Mutating a minibinder against a polymerase nucleotidyl transferase domain

The target was a polymerase nucleotidyl transferase domain-containing protein from the Patescibacteria group.

Target sequence: MAAKIHLDQALLSQVRHYQENLTNAGIKARLIIFGSQAKKKAKPWSDIDVCVVSDIFGKNRHTERVRLMRLTDEISLDIEPHPYHPKDLADKWDPLAQEIRKYGVAWREAAP

Starting binder sequence: SEEEFQKYVAIYAKKAEEEGVSLENFEEMVSIVREEEEKNGLDEEEFKQIFPVLFELAVLDDN

Every structure and binding effect described here was predicted by computation, not measured.

Round 1 introduced Ile50→Glu and Leu60→Phe into the binder's third helix, and the predicted effect was strongly negative. Ile50 had rested against target Ala90 and Arg101, and Leu60 against target Arg30 and Arg108. The variant could not be placed reliably on the target, so its contacts are unknown. Putting a charge at one nonpolar contact and a rigid ring at another may have spoiled the fit, though either could have sufficed. The starting binder remained the working design.

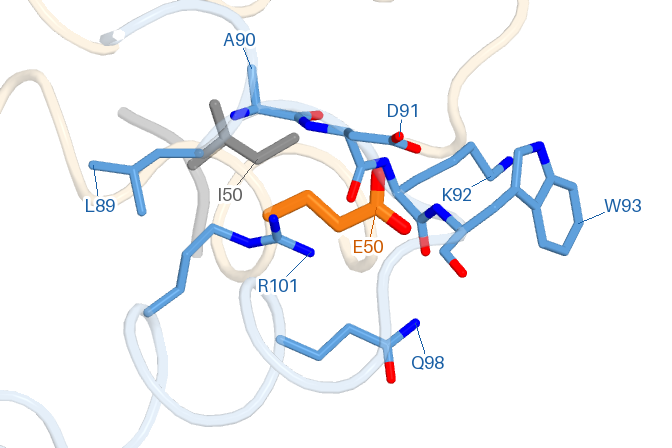
Ile50→Glu laid onto the earlier pose near target Ala90 and Arg101, with the old side chain gray, the new one orange and target residues blue. Only one of the repeated predictions is pictured each time, with dashes for its possible hydrogen bonds; the description keeps to bonds found in a majority of the models.

Round 2 tried Glu28→Met in the second helix and Val59→Leu in the third, with essentially no predicted effect. Methionine removed a negative charge from beside target Asp55 but made no lasting contact, while position 59 only grazed target Arg108 with either side chain. Relieving the apparent repulsion brought no net gain in this pair, and neither mutation was kept.

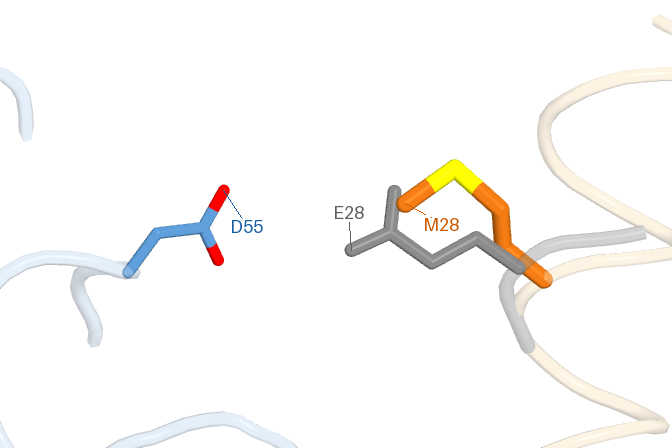
Glu28→Met beside target Asp55.

In round 3, Asn25→Ser and Glu46→Asp were predicted to stabilize the complex. Position 25, in the second helix, had no lasting target contact before or after. At position 46, in the third helix, aspartate preserved both the packing and the salt bridge that glutamate had made with target Lys92. A shorter acid may hold that charge pair with less flexibility, but the contacts do not show which mutation helped. Both entered the working design.

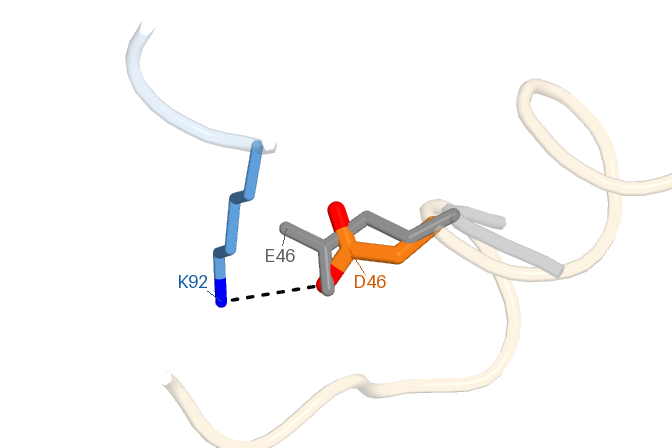
Glu46→Asp beside target Lys92.

Round 4 paired Glu19→Gln with Asn63→Phe, and the variant ranked lower. Position 19, in the first helix, stayed out of contact. At the binder's C terminus, Asn63 had brushed target Arg108, whereas phenylalanine lay against target Pro86, and binder Asp61 lost its packing with target Arg30. The ring may have gained its contact by pulling the end of the helix out of place. The pair was discarded.

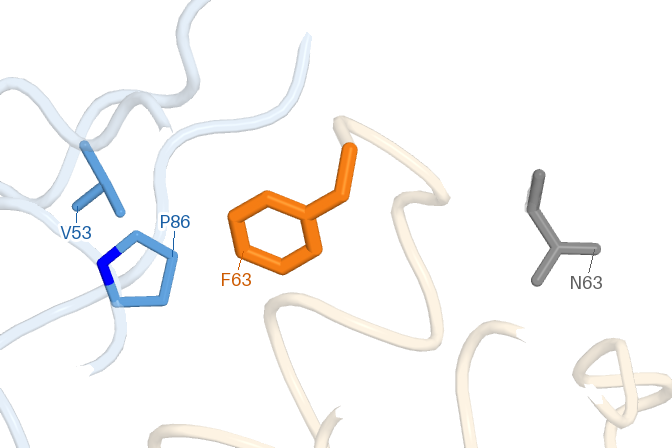
Asn63→Phe near target Val53 and Pro86, with the old binder laid onto the new pose.

For Asp46→Gln and Glu56→Tyr in round 5, the predicted effect was negative. Glutamine still touched target Lys92 but, being neutral, could not form the salt bridge. Tyr56, in the third helix, kept the contact with target Ala106 and added a hydrogen bond to the backbone of target Trp107. Elsewhere, binder Asn40 gained a backbone hydrogen bond to Lys92, and binder Gln49 left target Arg101. The new hydrogen bonds apparently did not repay the losses, and the working design was unchanged.

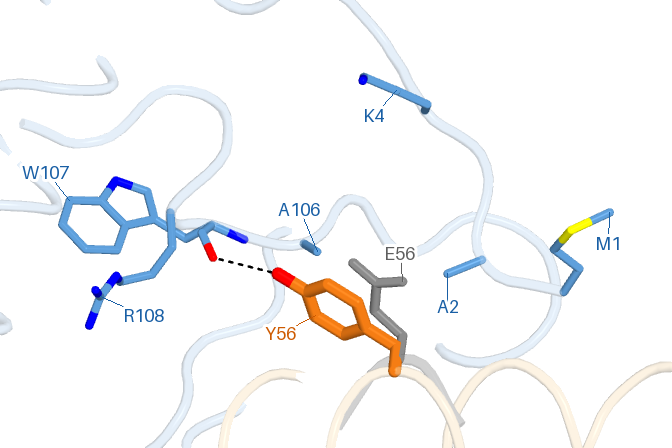
Glu56→Tyr near target Ala106, Trp107 and Arg108.

Round 6 made Val53→Tyr and Leu57→Tyr, one turn apart on the third helix, and the variant ranked far lower. Binder Val53 had lain against target Arg101, and Leu57 against Arg30 and Val53 on the target's strands. No dependable model of the complex emerged. The large, polar-tipped rings probably could not fit where compact aliphatic side chains had been, and both were rejected.

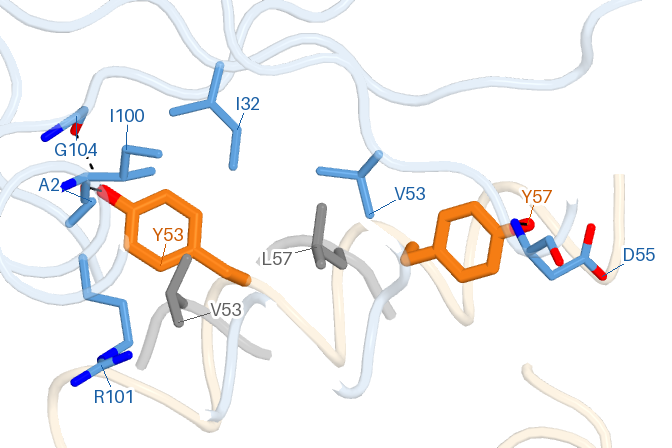
Val53→Tyr and Leu57→Tyr near target Ile32, Val53 and Arg101.

Round 7 brought Glu4→Leu and Pro52→Gly, and the predicted effect was positive. Neither position had a lasting target contact in either design, so contacts do not explain the gain. The cause may lie within the binder: leucine suits a helix such as the first, and removing proline from the third restores a backbone hydrogen-bond donor, although glycine is itself a poor helix former. Both mutations were carried forward.

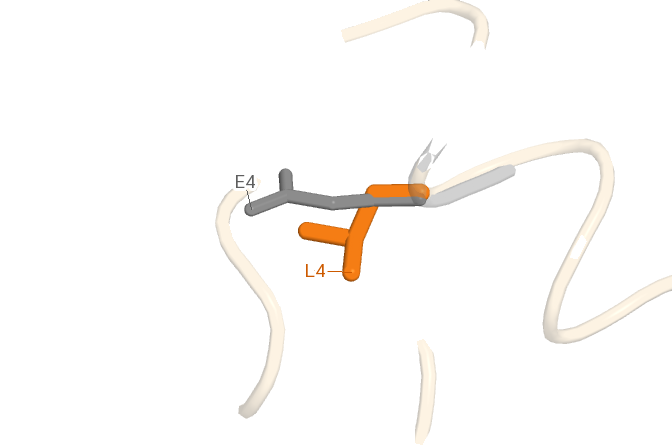
Glu4→Leu, with no target residue close enough to be drawn.

The round 8 mutations, Asp46→His and Leu57→Phe, were predicted to destabilize the complex severely. Asp46 had been paired with target Lys92, and Leu57 had sat on the nonpolar patch formed by target Ile32, Val53 and the stem of Arg30. The variant's position on the target was too uncertain to interpret. Histidine lacks the negative charge that suits lysine, and phenylalanine may fit the patch poorly. Neither was retained.

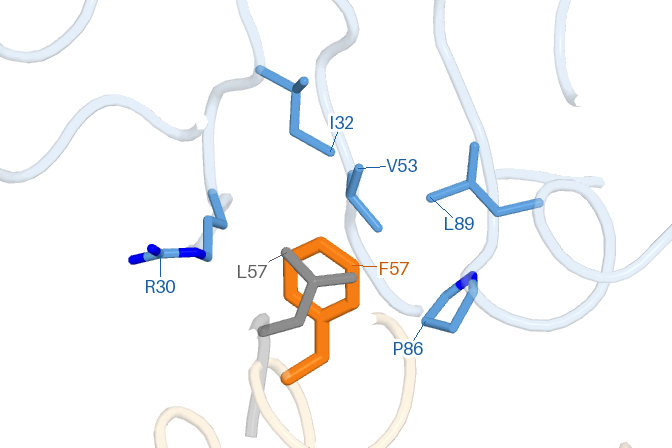
Leu57→Phe near target Arg30, Ile32 and Val53.

With Asn40→Gln and Leu54→Met in round 9, the binder ranked lower. In the loop between the second and third helices, Gln40 kept the hydrogen bond and packing with target Trp93 and also reached target Lys92. Met54, in the third helix, touched target Leu89 and Ala90 instead of Pro86. Binder Ile32 also lost Pro86, while binder Glu36 and Glu56 lost packing with target Asp91 and Ala106, respectively. The longer side chains may have shifted the binder and left Pro86 uncovered. The pair was dropped.

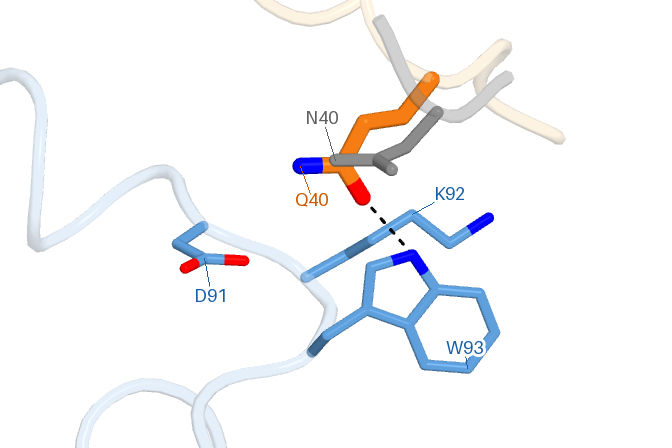
Asn40→Gln beside target Asp91, Lys92 and Trp93.

Round 10 combined Glu36→Gly with Leu54→Ile, and the predicted effect was negative. Glu36, in the second helix, had lain against target Ala90 and Asp91 and hydrogen-bonded to the backbone of target Lys92. Glycine gave all of this up, along with the repulsion from Asp91. Ile54 only skimmed target Pro86 and Leu89, perhaps because it branches closer to the backbone than leucine. Binder Asn40 picked up Lys92, but Glu56 lost target Ala106. The thinner interface probably explains the result, and the working design stood.

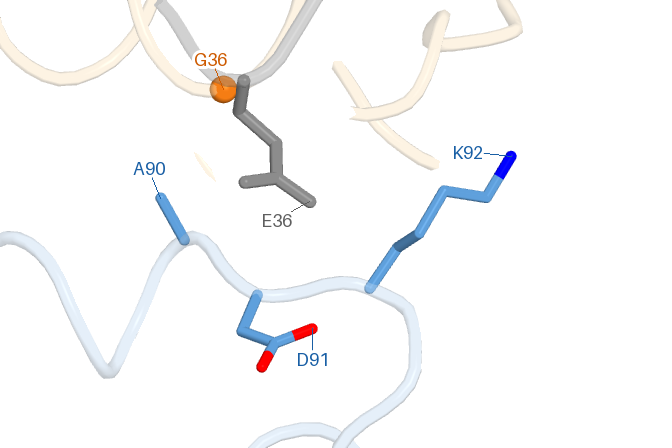
Glu36→Gly near target Ala90, Asp91 and Lys92.

In round 11, Asp43→Gly and Leu57→Phe ranked far lower and were set aside. The loop residue Asp43 had made only marginal contact with target Lys92, and glycine made none that lasted. Phe57 touched target Arg30, Ile32 and Val53 just as leucine had, but binder Ile32 came away from target Pro86. Because Leu57→Phe also appeared in the large loss of round 8, it is the likelier cause, though it was never tested alone. Touching the same residues need not mean fitting them equally well.

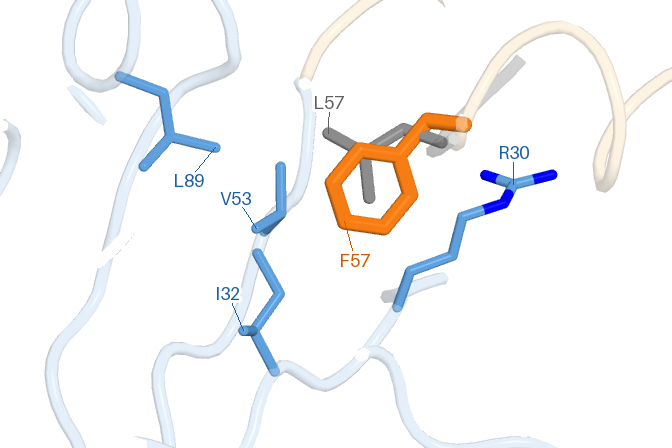
Leu57→Phe against target Arg30, Ile32 and Val53.

Round 12 introduced Leu54→Ser and Leu57→Val, which were predicted to destabilize the complex greatly. The leucines had covered target Pro86 and the patch around target Ile32 and Val53, and without them no trustworthy binding position was found. Serine is small and polar, and valine has less reach, so both probably left nonpolar surface unfilled. With rounds 6, 8 and 11, this suggested a narrow size preference at position 57. The leucines stayed.

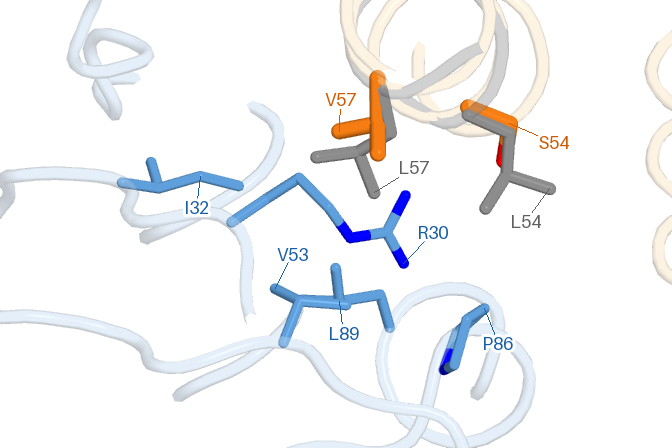
Leu54→Ser and Leu57→Val laid onto the earlier pose near target Arg30, Ile32, Val53 and Pro86.

Ile50→Tyr and Leu60→Val followed in round 13, with a strongly negative predicted effect. Tyr50 kept the contacts with target Ala90 and Arg101 and added hydrogen bonds to the backbone of target Ala90 and Lys92. Although binder Asn40 gained packing with Lys92, binder Leu42 and Asp46 lost theirs, and Glu36 lost its packing with target Asp91. The shorter Val60 reached target Arg108 but no longer Arg30. The ring may have displaced its neighbors while valine loosened the far end of the helix. Neither was adopted.

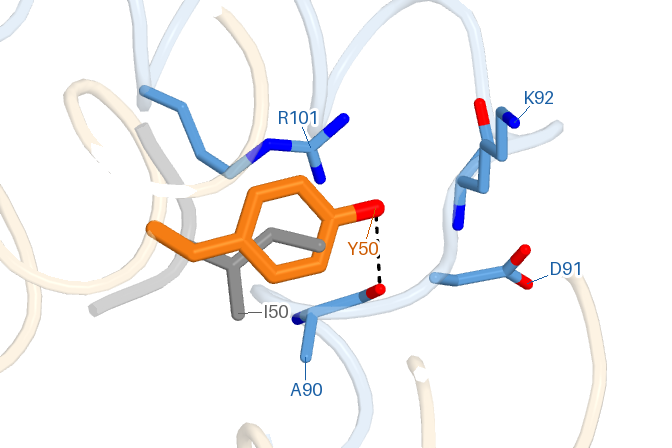
Ile50→Tyr among target Ala90, Asp91, Lys92 and Arg101.

Round 14 tested Glu36→Gln with Leu60→Lys, and the variant ranked lower. Glutamine removed the charge clash with target Asp91 but kept only the contact with Ala90, losing the hydrogen bond to the target's backbone. Lys60 made no lasting contact, plausibly because target Arg30 and Arg108 repel another positive charge while their aliphatic stems accommodate leucine. Binder Leu57 gained a backbone hydrogen bond to Arg30, but the pair was not kept.

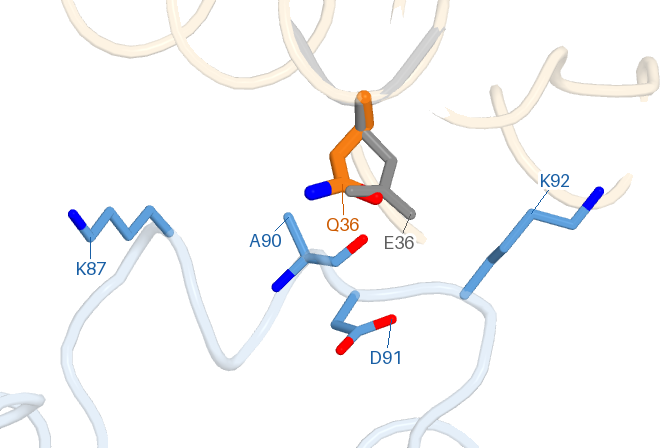
Glu36→Gln near target Ala90, Asp91 and Lys92.

In round 15, Glu36→Tyr and Asp61→Glu were predicted to destabilize the complex substantially. Tyr36 lay across target Ala90, Asp91 and Lys92, hydrogen-bonding to Asp91 instead of the Lys92 backbone. Glu61, in the third helix, kept the salt bridge to target Arg30 without the packing, and binder Leu57 gained a backbone hydrogen bond to that arginine. Meanwhile binder Ile32, Asn40 and Leu42 lost packing with target Pro86, Trp93 and Lys92, respectively. The bulky tyrosine may have levered these neighbors away. Both mutations were discarded.

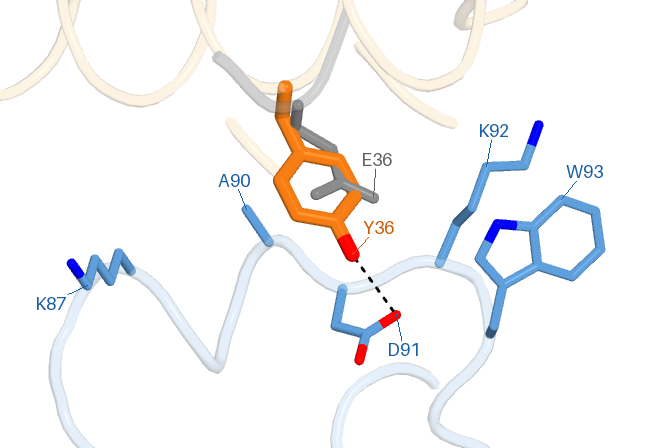
Glu36→Tyr beside target Ala90, Asp91, Lys92 and Trp93.

Round 16 made Glu37→Ala and Gly41→Arg, and the variant ranked higher. Position 37, in the second helix, had no lasting target contact in either form. In the loop, Arg41 kept the backbone hydrogen bond that glycine had made to target Lys92, and Asn40 lost its packing with target Trp93 while keeping its hydrogen bond. No new contact accounts for the gain. Alanine may have steadied the helix, arginine may have stiffened the loop, or a less negative binder may have been favored. Both joined the working design.

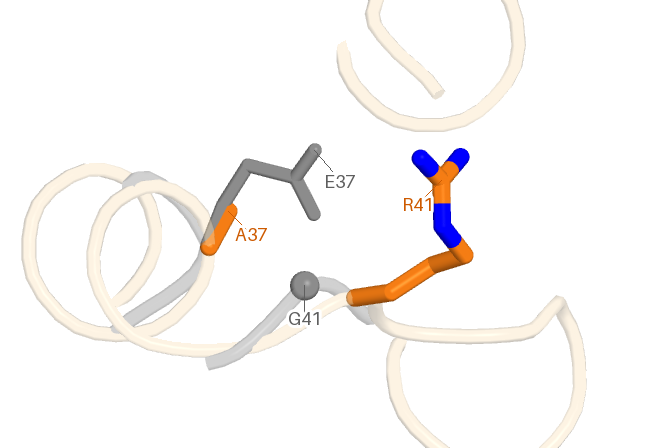
Glu37→Ala and Gly41→Arg, with no target residue close enough to be drawn.

For round 17's Glu35→Trp and Glu36→Arg, both in the second helix, the predicted effect was negative. Trp35 exchanged a salt bridge with target Lys87 for simple packing. Arg36 might have been expected to suit target Asp91, yet it formed no salt bridge there. It still touched Ala90 and Asp91, but hydrogen-bonded to the backbone of target Lys87 and Ala90 rather than Lys92. Binder Ile32 lost target Pro86, and Asn40 lost its hydrogen bond to target Trp93. These losses probably outweighed the relief of charge repulsion, and the glutamates were retained.

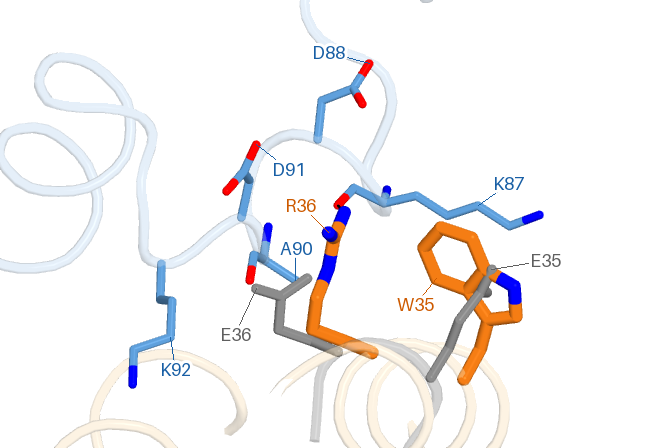
Glu35→Trp and Glu36→Arg near target Lys87, Ala90 and Asp91.

Round 18 introduced Asn40→Arg and Arg41→Asp in the loop, and these were predicted to destabilize the complex. Arg40 lay against target Lys92 and Trp93 but lacked the hydrogen bond to Trp93, and it brought a positive charge near the lysine. Asp41 kept the backbone hydrogen bond without forming a salt bridge to Lys92. Either the lost hydrogen bond or the rearranged charges could explain the decline, and the pair was rejected.

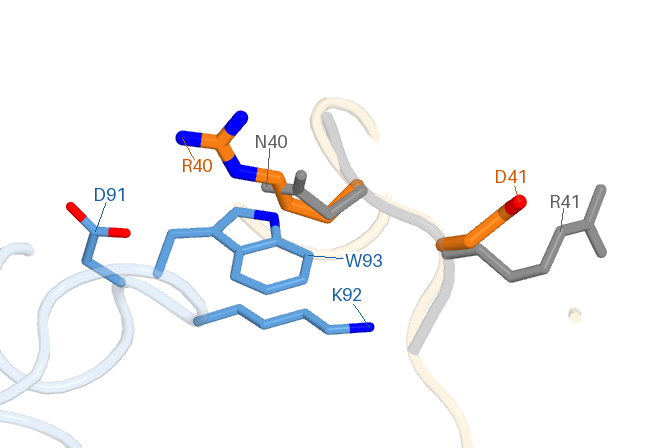
Asn40→Arg and Arg41→Asp near target Asp91, Lys92 and Trp93.

The best design was therefore that of round 16, carrying Glu4→Leu, Asn25→Ser, Glu37→Ala, Gly41→Arg, Glu46→Asp and Pro52→Gly. It ranked far higher than the starting binder, and its interface was predicted with confidence.

Final binder sequence: SEELFQKYVAIYAKKAEEEGVSLESFEEMVSIVREEAEKNRLDEEDFKQIFGVLFELAVLDDN

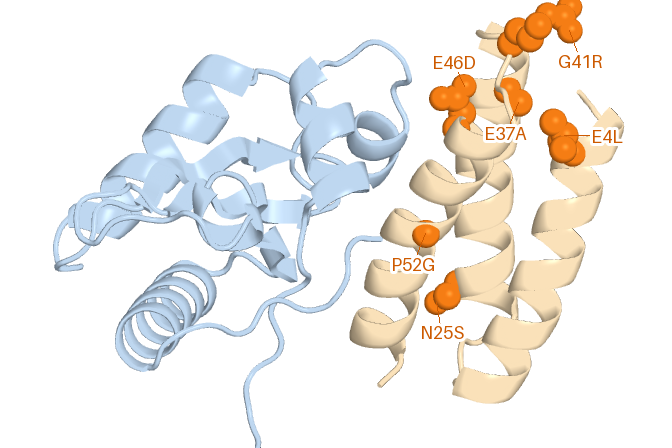
The whole final complex, with the target pale blue, the binder pale orange and the side chains that differ from the start as orange spheres.

The predictions favored medium-sized aliphatic side chains at the heart of this interface. Binder Leu57 covered target Arg30, Ile32 and Val53, binder Ile32 and Leu54 covered target Pro86, binder Ile50 and Val53 met target Arg101, and Leu60 lay against target Arg30 and Arg108. Around them, the favored design placed acids at positions 35, 46 and 61, paired with target Lys87, Lys92 and Arg30, respectively. It gripped the target's loop through hydrogen bonds from Glu36 and the backbone of residue 41 to Lys92, and from Asn40 to Trp93, with Leu42 resting against the lysine.

Because mutations came in pairs, individual preferences remain inferences. The predictions argued against aromatic rings at positions 50, 53, 57 and 60, against shrinking or adding charge to the nonpolar contacts, and against removing the acid at 46. They also favored keeping Leu54, Asn40 and Glu36, the last despite its closeness to target Asp91. The predicted gains came from pairs that preserved the main contacts, through conservative changes at the interface or changes away from it.